# Designing a minibinder for a bacterial flavin reductase domain protein

The target is a bacterial FMN-binding protein containing a flavin reductase domain.

Target sequence: MSLSGTAIEPSRFREALGHYASGITVVASQVDGEPIGFTCQSFHSVSMSPPLVSFSVMASSGSYPGIRRAGRFVVNILSDEQVAISNQFARSGTDKWHGVEWRESPLGNPIIAGSLHWLDCEIHAEHAAGDHLIVIGEVKALDLQDALATQPLLYFKGQYRSIAAHDAA

Starting binder sequence: GPLTNKEIMQISGKQLYDGVAEELNFSPEVKKEFDEKYEGFMKFLEDNGEDFAKASKALEEFKMFVTDNASPEDLGKYLYDMIVFFN

Predicted starting complex, target first:
Amino acid sequence: MSLSGTAIEPSRFREALGHYASGITVVASQVDGEPIGFTCQSFHSVSMSPPLVSFSVMASSGSYPGIRRAGRFVVNILSDEQVAISNQFARSGTDKWHGVEWRESPLGNPIIAGSLHWLDCEIHAEHAAGDHLIVIGEVKALDLQDALATQPLLYFKGQYRSIAAHDAA
Amino acid sequence: GPLTNKEIMQISGKQLYDGVAEELNFSPEVKKEFDEKYEGFMKFLEDNGEDFAKASKALEEFKMFVTDNASPEDLGKYLYDMIVFFN
């Protein structure tokens, strides 16, 4: 392992990545009747056949071991009315589910009320990648709700953003 | 080869500590307490780092210190790290 002066400084790396706008999700599961979840920006599509998606998570995550044990999860894609949900599921050491309204997905995972839509997954694979795991999920069910009623929660340059009304195509 | 549980936790703790120290503006008193929490966490891992459950709980408590003590502006910076890297 090189410790030379060519190392990328974390703040510069974070800043560079912040120029890539994204949505925000909550990845959630349920183990022994207890919901588990965390806020995740690293959600992405992977495959059409089979239908696969991915997220990455710290190998040290306090949340992921329960999700791995369950073997299943739902991706809740957040709406622009869910900044508070995003912040709540990002805060370690708290009761993340306090005051959160949710219902069970077909696989038994927590669909958070107000989410733009959801993708219900079984764990397909994991791959170690540095200090993270890349987790691949096979989508078993999804719901395309009336998204025209809500807008996505966006993240750009360290700030929550929303779609501007005049520029909506 | 794959990293041991202790190595994983040490890497995560150092990344969190370095990121917070670089990006957040703790008062001198809070900074001193933060440094002590980091040293305590790393020492805890020497004896407990191979027990993933204990080590993970200790890391979550270390993260909780940051959320409890960050200013509103700094909390936004920290939550970005949580959403992208420290989940």
């Amino acid at each position: 392992m090189s410790l030379s002066g060519t190392a990328i400084e974390p703040s510069r790396f974070r800043e560079a990545l912040g120029h890539y706008a994204s949505g925000i999700t909550v990845v959630a599961s349920q183990v022994d009747g207890e919901p588990i979840g965390f806020t995740c920006q690293s959600f992405h599509s992977v495959s059409m056949s089979p239908p696969l998606v991915s997220f990455s998570v710290m190998a040290s995550s306090g949340s992921y071991p329960g999700i791995r044990r369950a073997g299943r999860f739902v991706v809740n894609i957040l709406s622009d009315e869910q900044v508070a949900i995003s912040n709540q599921f990002a805060r370690s050491g708290t009761d993340k589910w306090h005051g959160v309204e949710w219902r069970e997905s077909p696989l038994g995972n927590p669909i958070i009320a107000g989410s733009l839509h959801w993708l219900d997954c079984e764990i397909h694979a994991e791959h170690a990648a540095g200090d993270h795991l890349i987790v691949i999920g096979e989508v078993k069910a999804l719901d395309l709700q009336d998204a025209l009623a809500t807008q996505p929660l966006l993240y750009f340059k360290g700030q929550y953003r929303s779609i501007a009304a005049h520029d909506a195509a | 080869g794959p990293l041991t549980n202790k190595e994983i936790m040490q890497i995560s703790g150092k990344q969190l500590y370095d990121g917070v120290a670089e990006e957040l503006n703790f008062s001198p008193e809070v900074k001193k307490e933060f440094d002590e929490k980091y040293e305590g966490f790393m020492k805890f891992l020497e004896d407990n780092g191979e027990d993933f459950a204990k080590a993970s709980k200790a890391l979550e408590e270390f993260k909780m210190f940051v959320t409890d003590n960050a200013s509103p502006e700094d909390l936004g910076k920290y939550l970005y790290d949580m959403i992208v890297f420290f989940n």

All structures and effects on binding here are computed, not measured, so they may be mistaken.

1. What happens when an edit in the binder's first helix changes glycine 19 to phenylalanine? Predicted binding is improved, and this design becomes the running best. Glycine hardly reaches the target's Arg14, whereas the ring rests against it. Covering the arginine's long side chain seems to outweigh the loss of its salt bridge with the binder's Glu23.

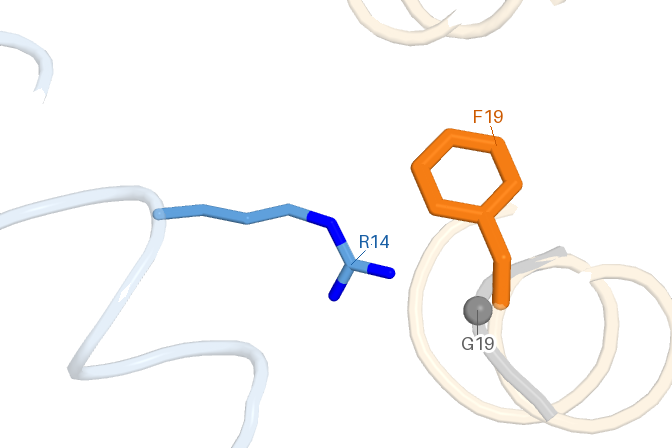
Glycine 19 to phenylalanine beside the target's Arg14, with the old residue gray, the new one orange and target residues blue. Dashes in these pictures mark polar contacts in a single prediction; only those that persist from model to model count as bonds in the text.

2. How does the design fare with leucine 59 to threonine, in the third helix? It is a far poorer predicted binder, so leucine stays. Threonine makes closer contact with the target's Ser60, but the binder's Ile8 and Ser12 lose their hold on that serine, and its Gln15 stops hydrogen bonding to the target's Asp131. Despite new contacts elsewhere, removing leucine may unsettle the first helix.

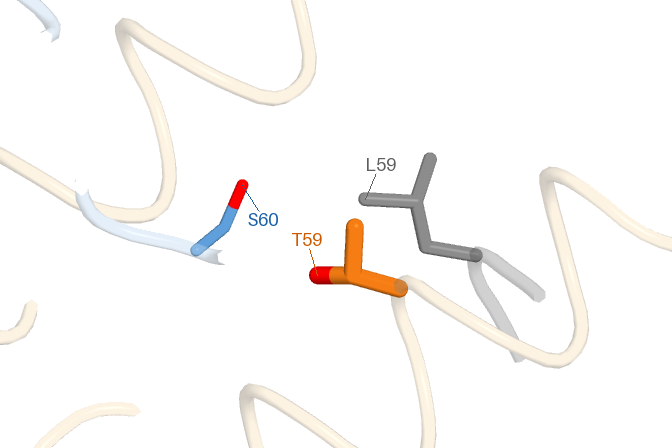
Leucine 59 to threonine beside the target's Ser60.

3. What does an added hydroxyl do, with phenylalanine 52 to tyrosine in the third helix? It reduces predicted binding, and the edit is dropped. Phenylalanine lies against the target's Ser60 and Pro65. Tyrosine keeps the proline contact but trades Ser60 for a hydrogen bond to the target's Ser61 backbone, which may not repay the cost of taking the hydroxyl out of water.

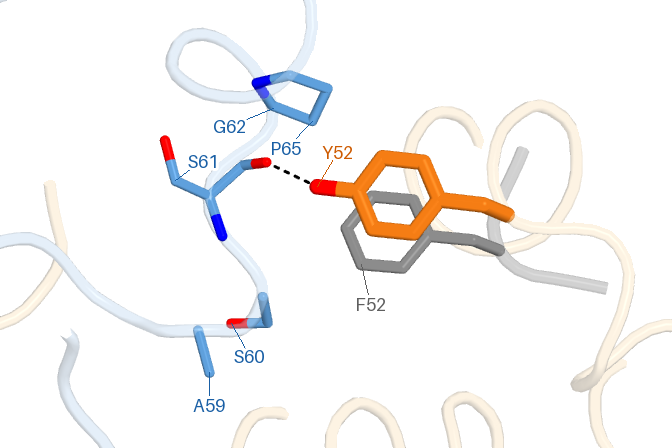
Phenylalanine 52 to tyrosine near the target's Ser60, Ser61 and Pro65.

4. What follows from changing phenylalanine 19 to aspartate? Predicted binding is reduced, so the running best keeps its ring. Aspartate replaces packing against the target's Arg14 with a salt bridge, and the binder's Glu23 regains its own. This position apparently gains more from covering the arginine than from pairing with its charge.

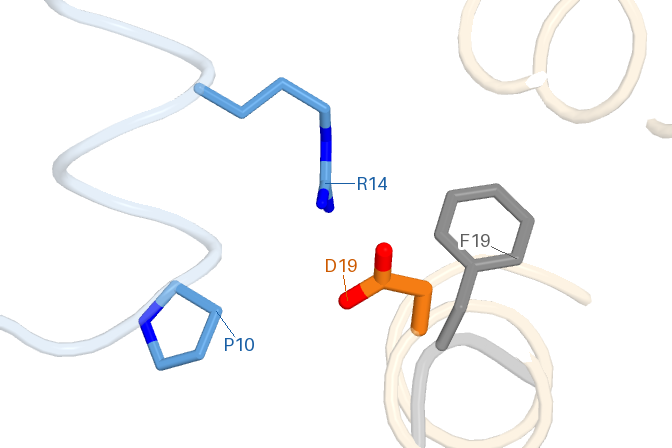
Phenylalanine 19 to aspartate near the target's Pro10 and Arg14.

5. In the fourth helix, what is the effect of methionine 82 to asparagine? Predicted binding is essentially unchanged, and methionine stays. Packing against the target's Ala90 gives way to a hydrogen bond with its backbone. Elsewhere, the target's Arg14 gains contacts while the binder's Ile83 loses its backbone hydrogen bond to the target's Gln41, so gains and losses may cancel.

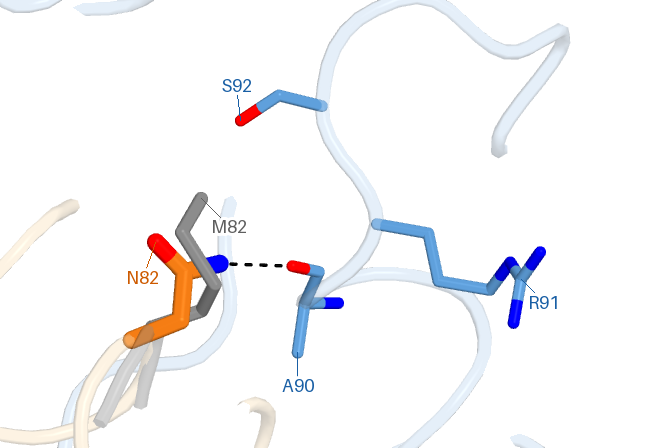
Methionine 82 to asparagine beside the target's Ala90, Arg91 and Ser92.

6. How does phenylalanine 52 to asparagine compare with the running best? This design is a poorer predicted binder and is set aside. The small polar side chain loses the target's Ser60 and only grazes Pro65, while the binder's Ile83 stops packing against the target's Gln41. Together with tyrosine, this suggests that position 52 prefers a large, wholly nonpolar group.

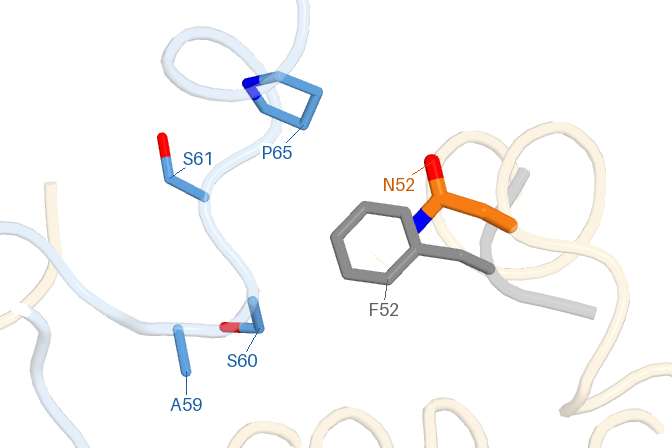
Phenylalanine 52 to asparagine near the target's Ser60 and Pro65.

7. What if a charge in the third helix is reversed, with glutamate 60 to arginine? Predicted binding stays about the same, and the edit is not kept. Glutamate hydrogen bonds to the target's Ser92, whereas arginine lies along Ser92 and Gly93, and contacts around the target's Arg14 also shift. Either long side chain seems acceptable beside this loop.

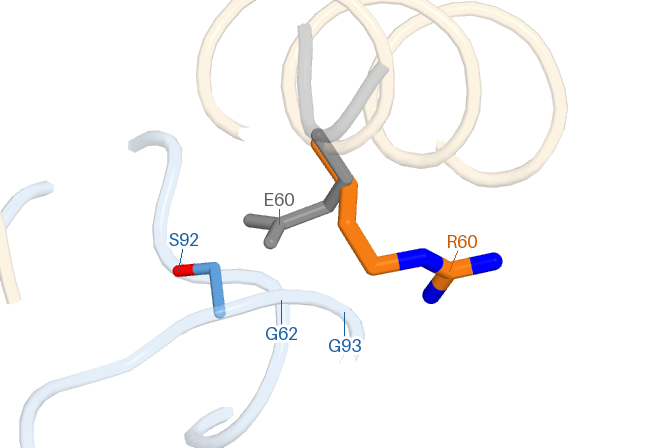
Glutamate 60 to arginine beside the target's Ser92 and Gly93.

8. What comes of isoleucine 11 to threonine, in the first helix? The edit leaves predicted binding about level, so isoleucine remains. Both residues merely brush the target's Asp131, which probably leaves little to gain or lose from the change in polarity.

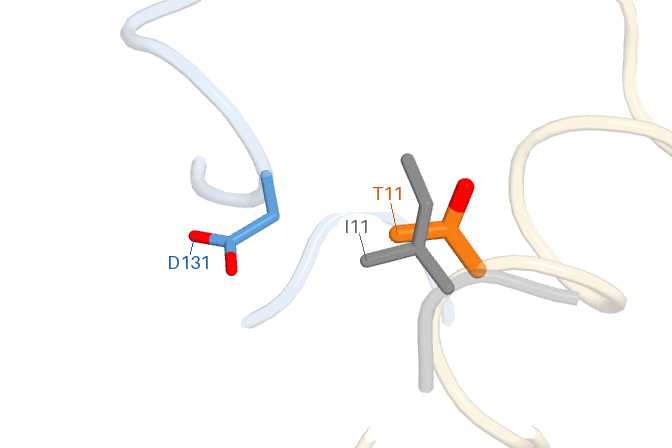
Isoleucine 11 to threonine near the target's Asp131.

9. What do glutamate 23 to leucine, in the first helix, and isoleucine 83 to leucine, in the fourth, do together? They greatly reduce predicted binding, and neither is kept. Position 23 makes only glancing contact either way. Ile83 nestles among the target's Thr39, Gln41, Ala90 and Tyr160, while leucine meets Thr39 and Tyr155 and loses the backbone hydrogen bond to Gln41. The binder's Val84 and Asn87 also lose packing. Position 83 is the likelier cause, but this design cannot separate the edits.

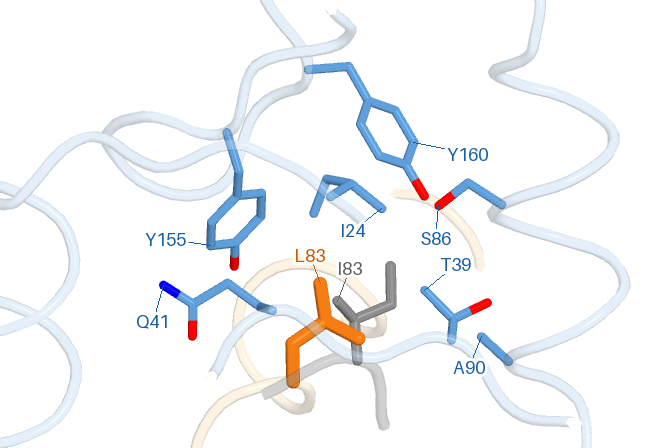
Isoleucine 83 to leucine among the target's Thr39, Gln41, Ala90, Tyr155 and Tyr160.

10. How does the fourth helix take phenylalanine 85 to tyrosine? Predicted binding is practically unchanged, and phenylalanine is retained. Both residues touch the target's Leu17 and hydrogen bond through their backbone to its His132. Other packing moves from the target's Phe13 and His132 to Arg14, suggesting room for either ring.

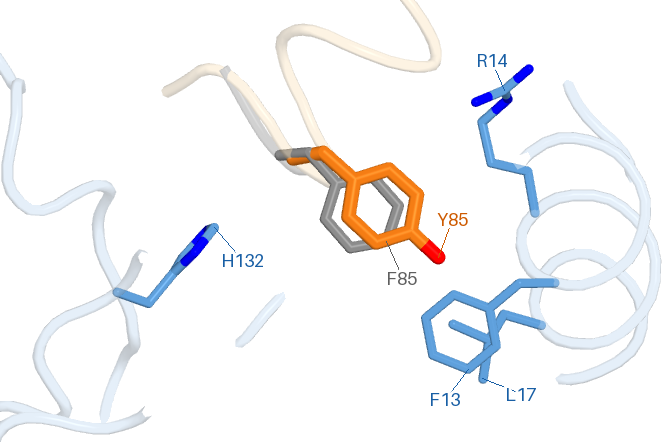
Phenylalanine 85 to tyrosine among the target's Phe13, Arg14, Leu17 and His132.

11. What about aspartate 81 to phenylalanine, a turn earlier in that helix? The design is a far better predicted binder and becomes the running best. Aspartate both touches the target's Arg14 and forms a salt bridge with it; phenylalanine keeps only the packing. Meanwhile, the binder's Glu23 takes up a salt bridge with that arginine, and its Phe85 settles against it. As at position 19, a ring seems to suit Arg14, here with a nearby acid balancing the charge.

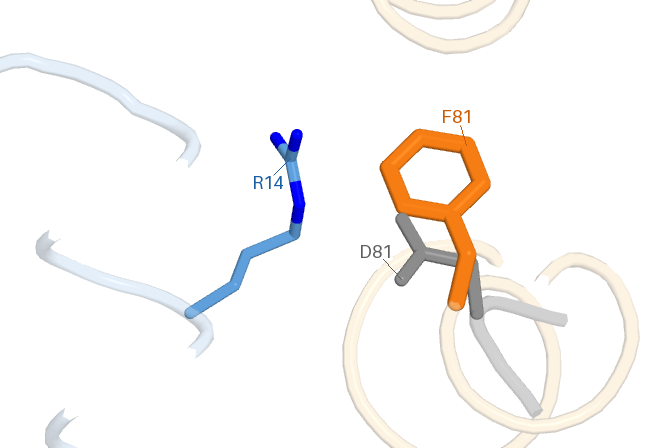
Aspartate 81 to phenylalanine beside the target's Arg14.

12. What results from pairing threonine 67 to glutamate, in the third helix, with valine 84 to threonine, in the fourth? Predicted binding is improved, and both edits join the running best. Thr67 has no lasting target contact, but glutamate forms a salt bridge with the target's Arg91 and hydrogen bonds to the side chain and backbone of its Ser92. Thr84 keeps valine's contact with the target's Gln41 but loses Tyr155. Glutamate offers a plausible explanation, although the gain belongs to the pair.

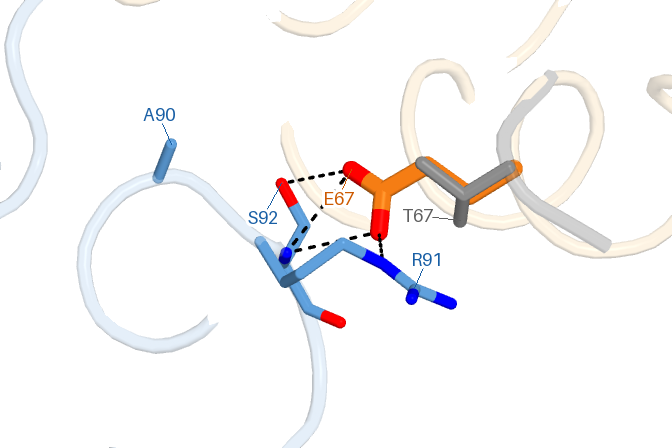
Threonine 67 to glutamate beside the target's Arg91 and Ser92.

13. What does isoleucine 83 to leucine do by itself? Predicted binding is reduced, so isoleucine stays. Leucine retains contact with the target's Thr39 and the backbone hydrogen bond to Gln41, but its packing shifts from Ala90 and Tyr155 to Gln41 and Tyr160. Since the side chains are equal in size, this site probably favors isoleucine's branching close to the backbone.

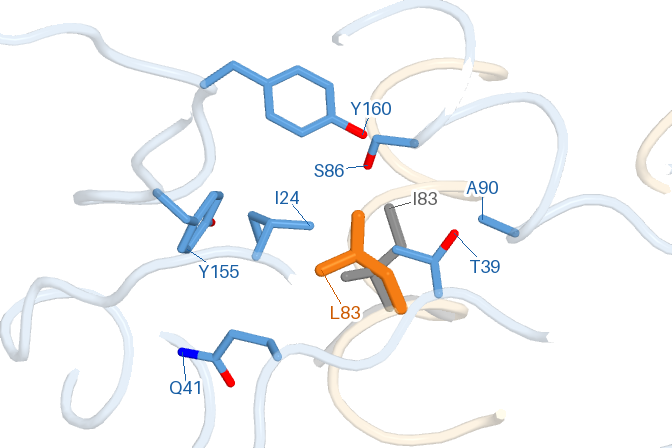
Isoleucine 83 to leucine with the target's Thr39, Gln41, Ala90, Tyr155 and Tyr160.

14. How does a design perform with serine 12 to arginine, in the first helix, and phenylalanine 86 to glutamate, in the tail? It is a much poorer predicted binder, and both edits are discarded. Arginine gives up serine's hydrogen bond to the target's Ser60 and leans on its Met58, which Phe86 covers but glutamate scarcely reaches. The binder's Ile83 also loses its backbone hydrogen bond. Placing charges beside nonpolar methionine may be costly, though either edit could be responsible.

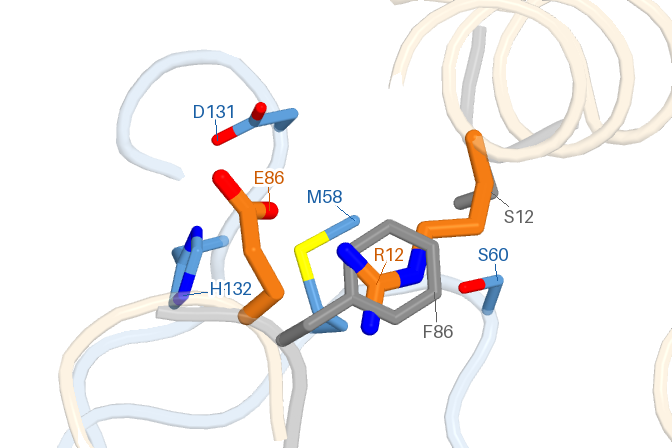
Serine 12 to arginine and phenylalanine 86 to glutamate near the target's Met58, Ser60 and His132.

15. Where does glutamate 67 to lysine leave the design? Its predicted binding is reduced, and glutamate stays. Lysine still touches the target's Arg91, but the salt bridge and the hydrogen bonds to its Ser92 disappear, as does the backbone hydrogen bond of the binder's Ile83. An acid likely fits better because it complements the arginine and accepts hydrogen bonds from the loop.

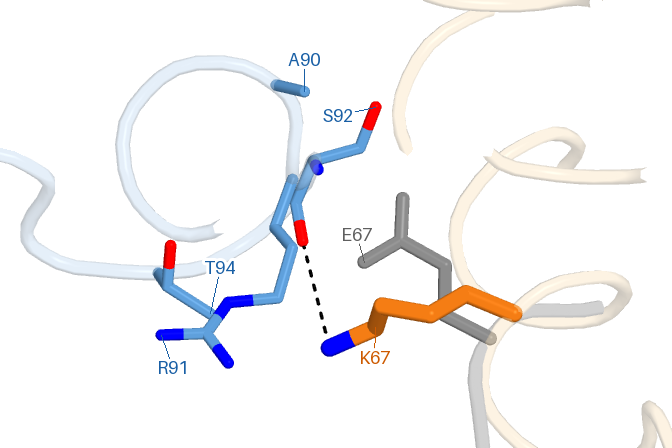
Glutamate 67 to lysine beside the target's Arg91 and Ser92.

The best overall is design 12, a far better predicted binder than the start, with a confidently modelled interface. It carries glycine 19 to phenylalanine, threonine 67 to glutamate, aspartate 81 to phenylalanine and valine 84 to threonine.

Final binder sequence: GPLTNKEIMQISGKQLYDFVAEELNFSPEVKKEFDEKYEGFMKFLEDNGEDFAKASKALEEFKMFVEDNASPEDLGKYLYFMITFFN

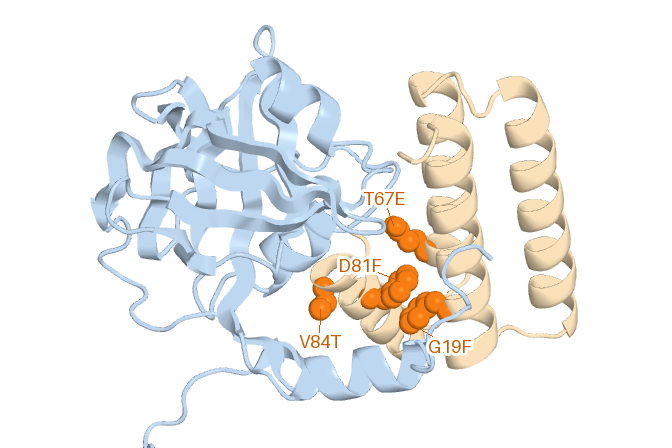
The final complex, with the target pale blue, the binder pale orange and side chains that differ from the start as orange spheres.

Around the target's Arg14, the predictions favor phenylalanine over aspartate at binder positions 19 and 81, although Phe19 is not among the final design's steady contacts. The binder's Glu22 and Glu23 supply the salt bridges, and either ring tested serves at 85. Elsewhere, the favored binder has glutamate at 67 for the target's Arg91 and Ser92, a nonpolar ring at 52 for its Ser60 and Pro65, and isoleucine at 83 for its Thr39, Ala90 and Tyr155.

The predictions also favor keeping the binder's Leu59, and its Ser12 and Phe86, which are tested only as a pair. They disfavor polar replacements at 52, threonine at 59, lysine at 67, leucine at 83, and arginine at 12 combined with glutamate at 86.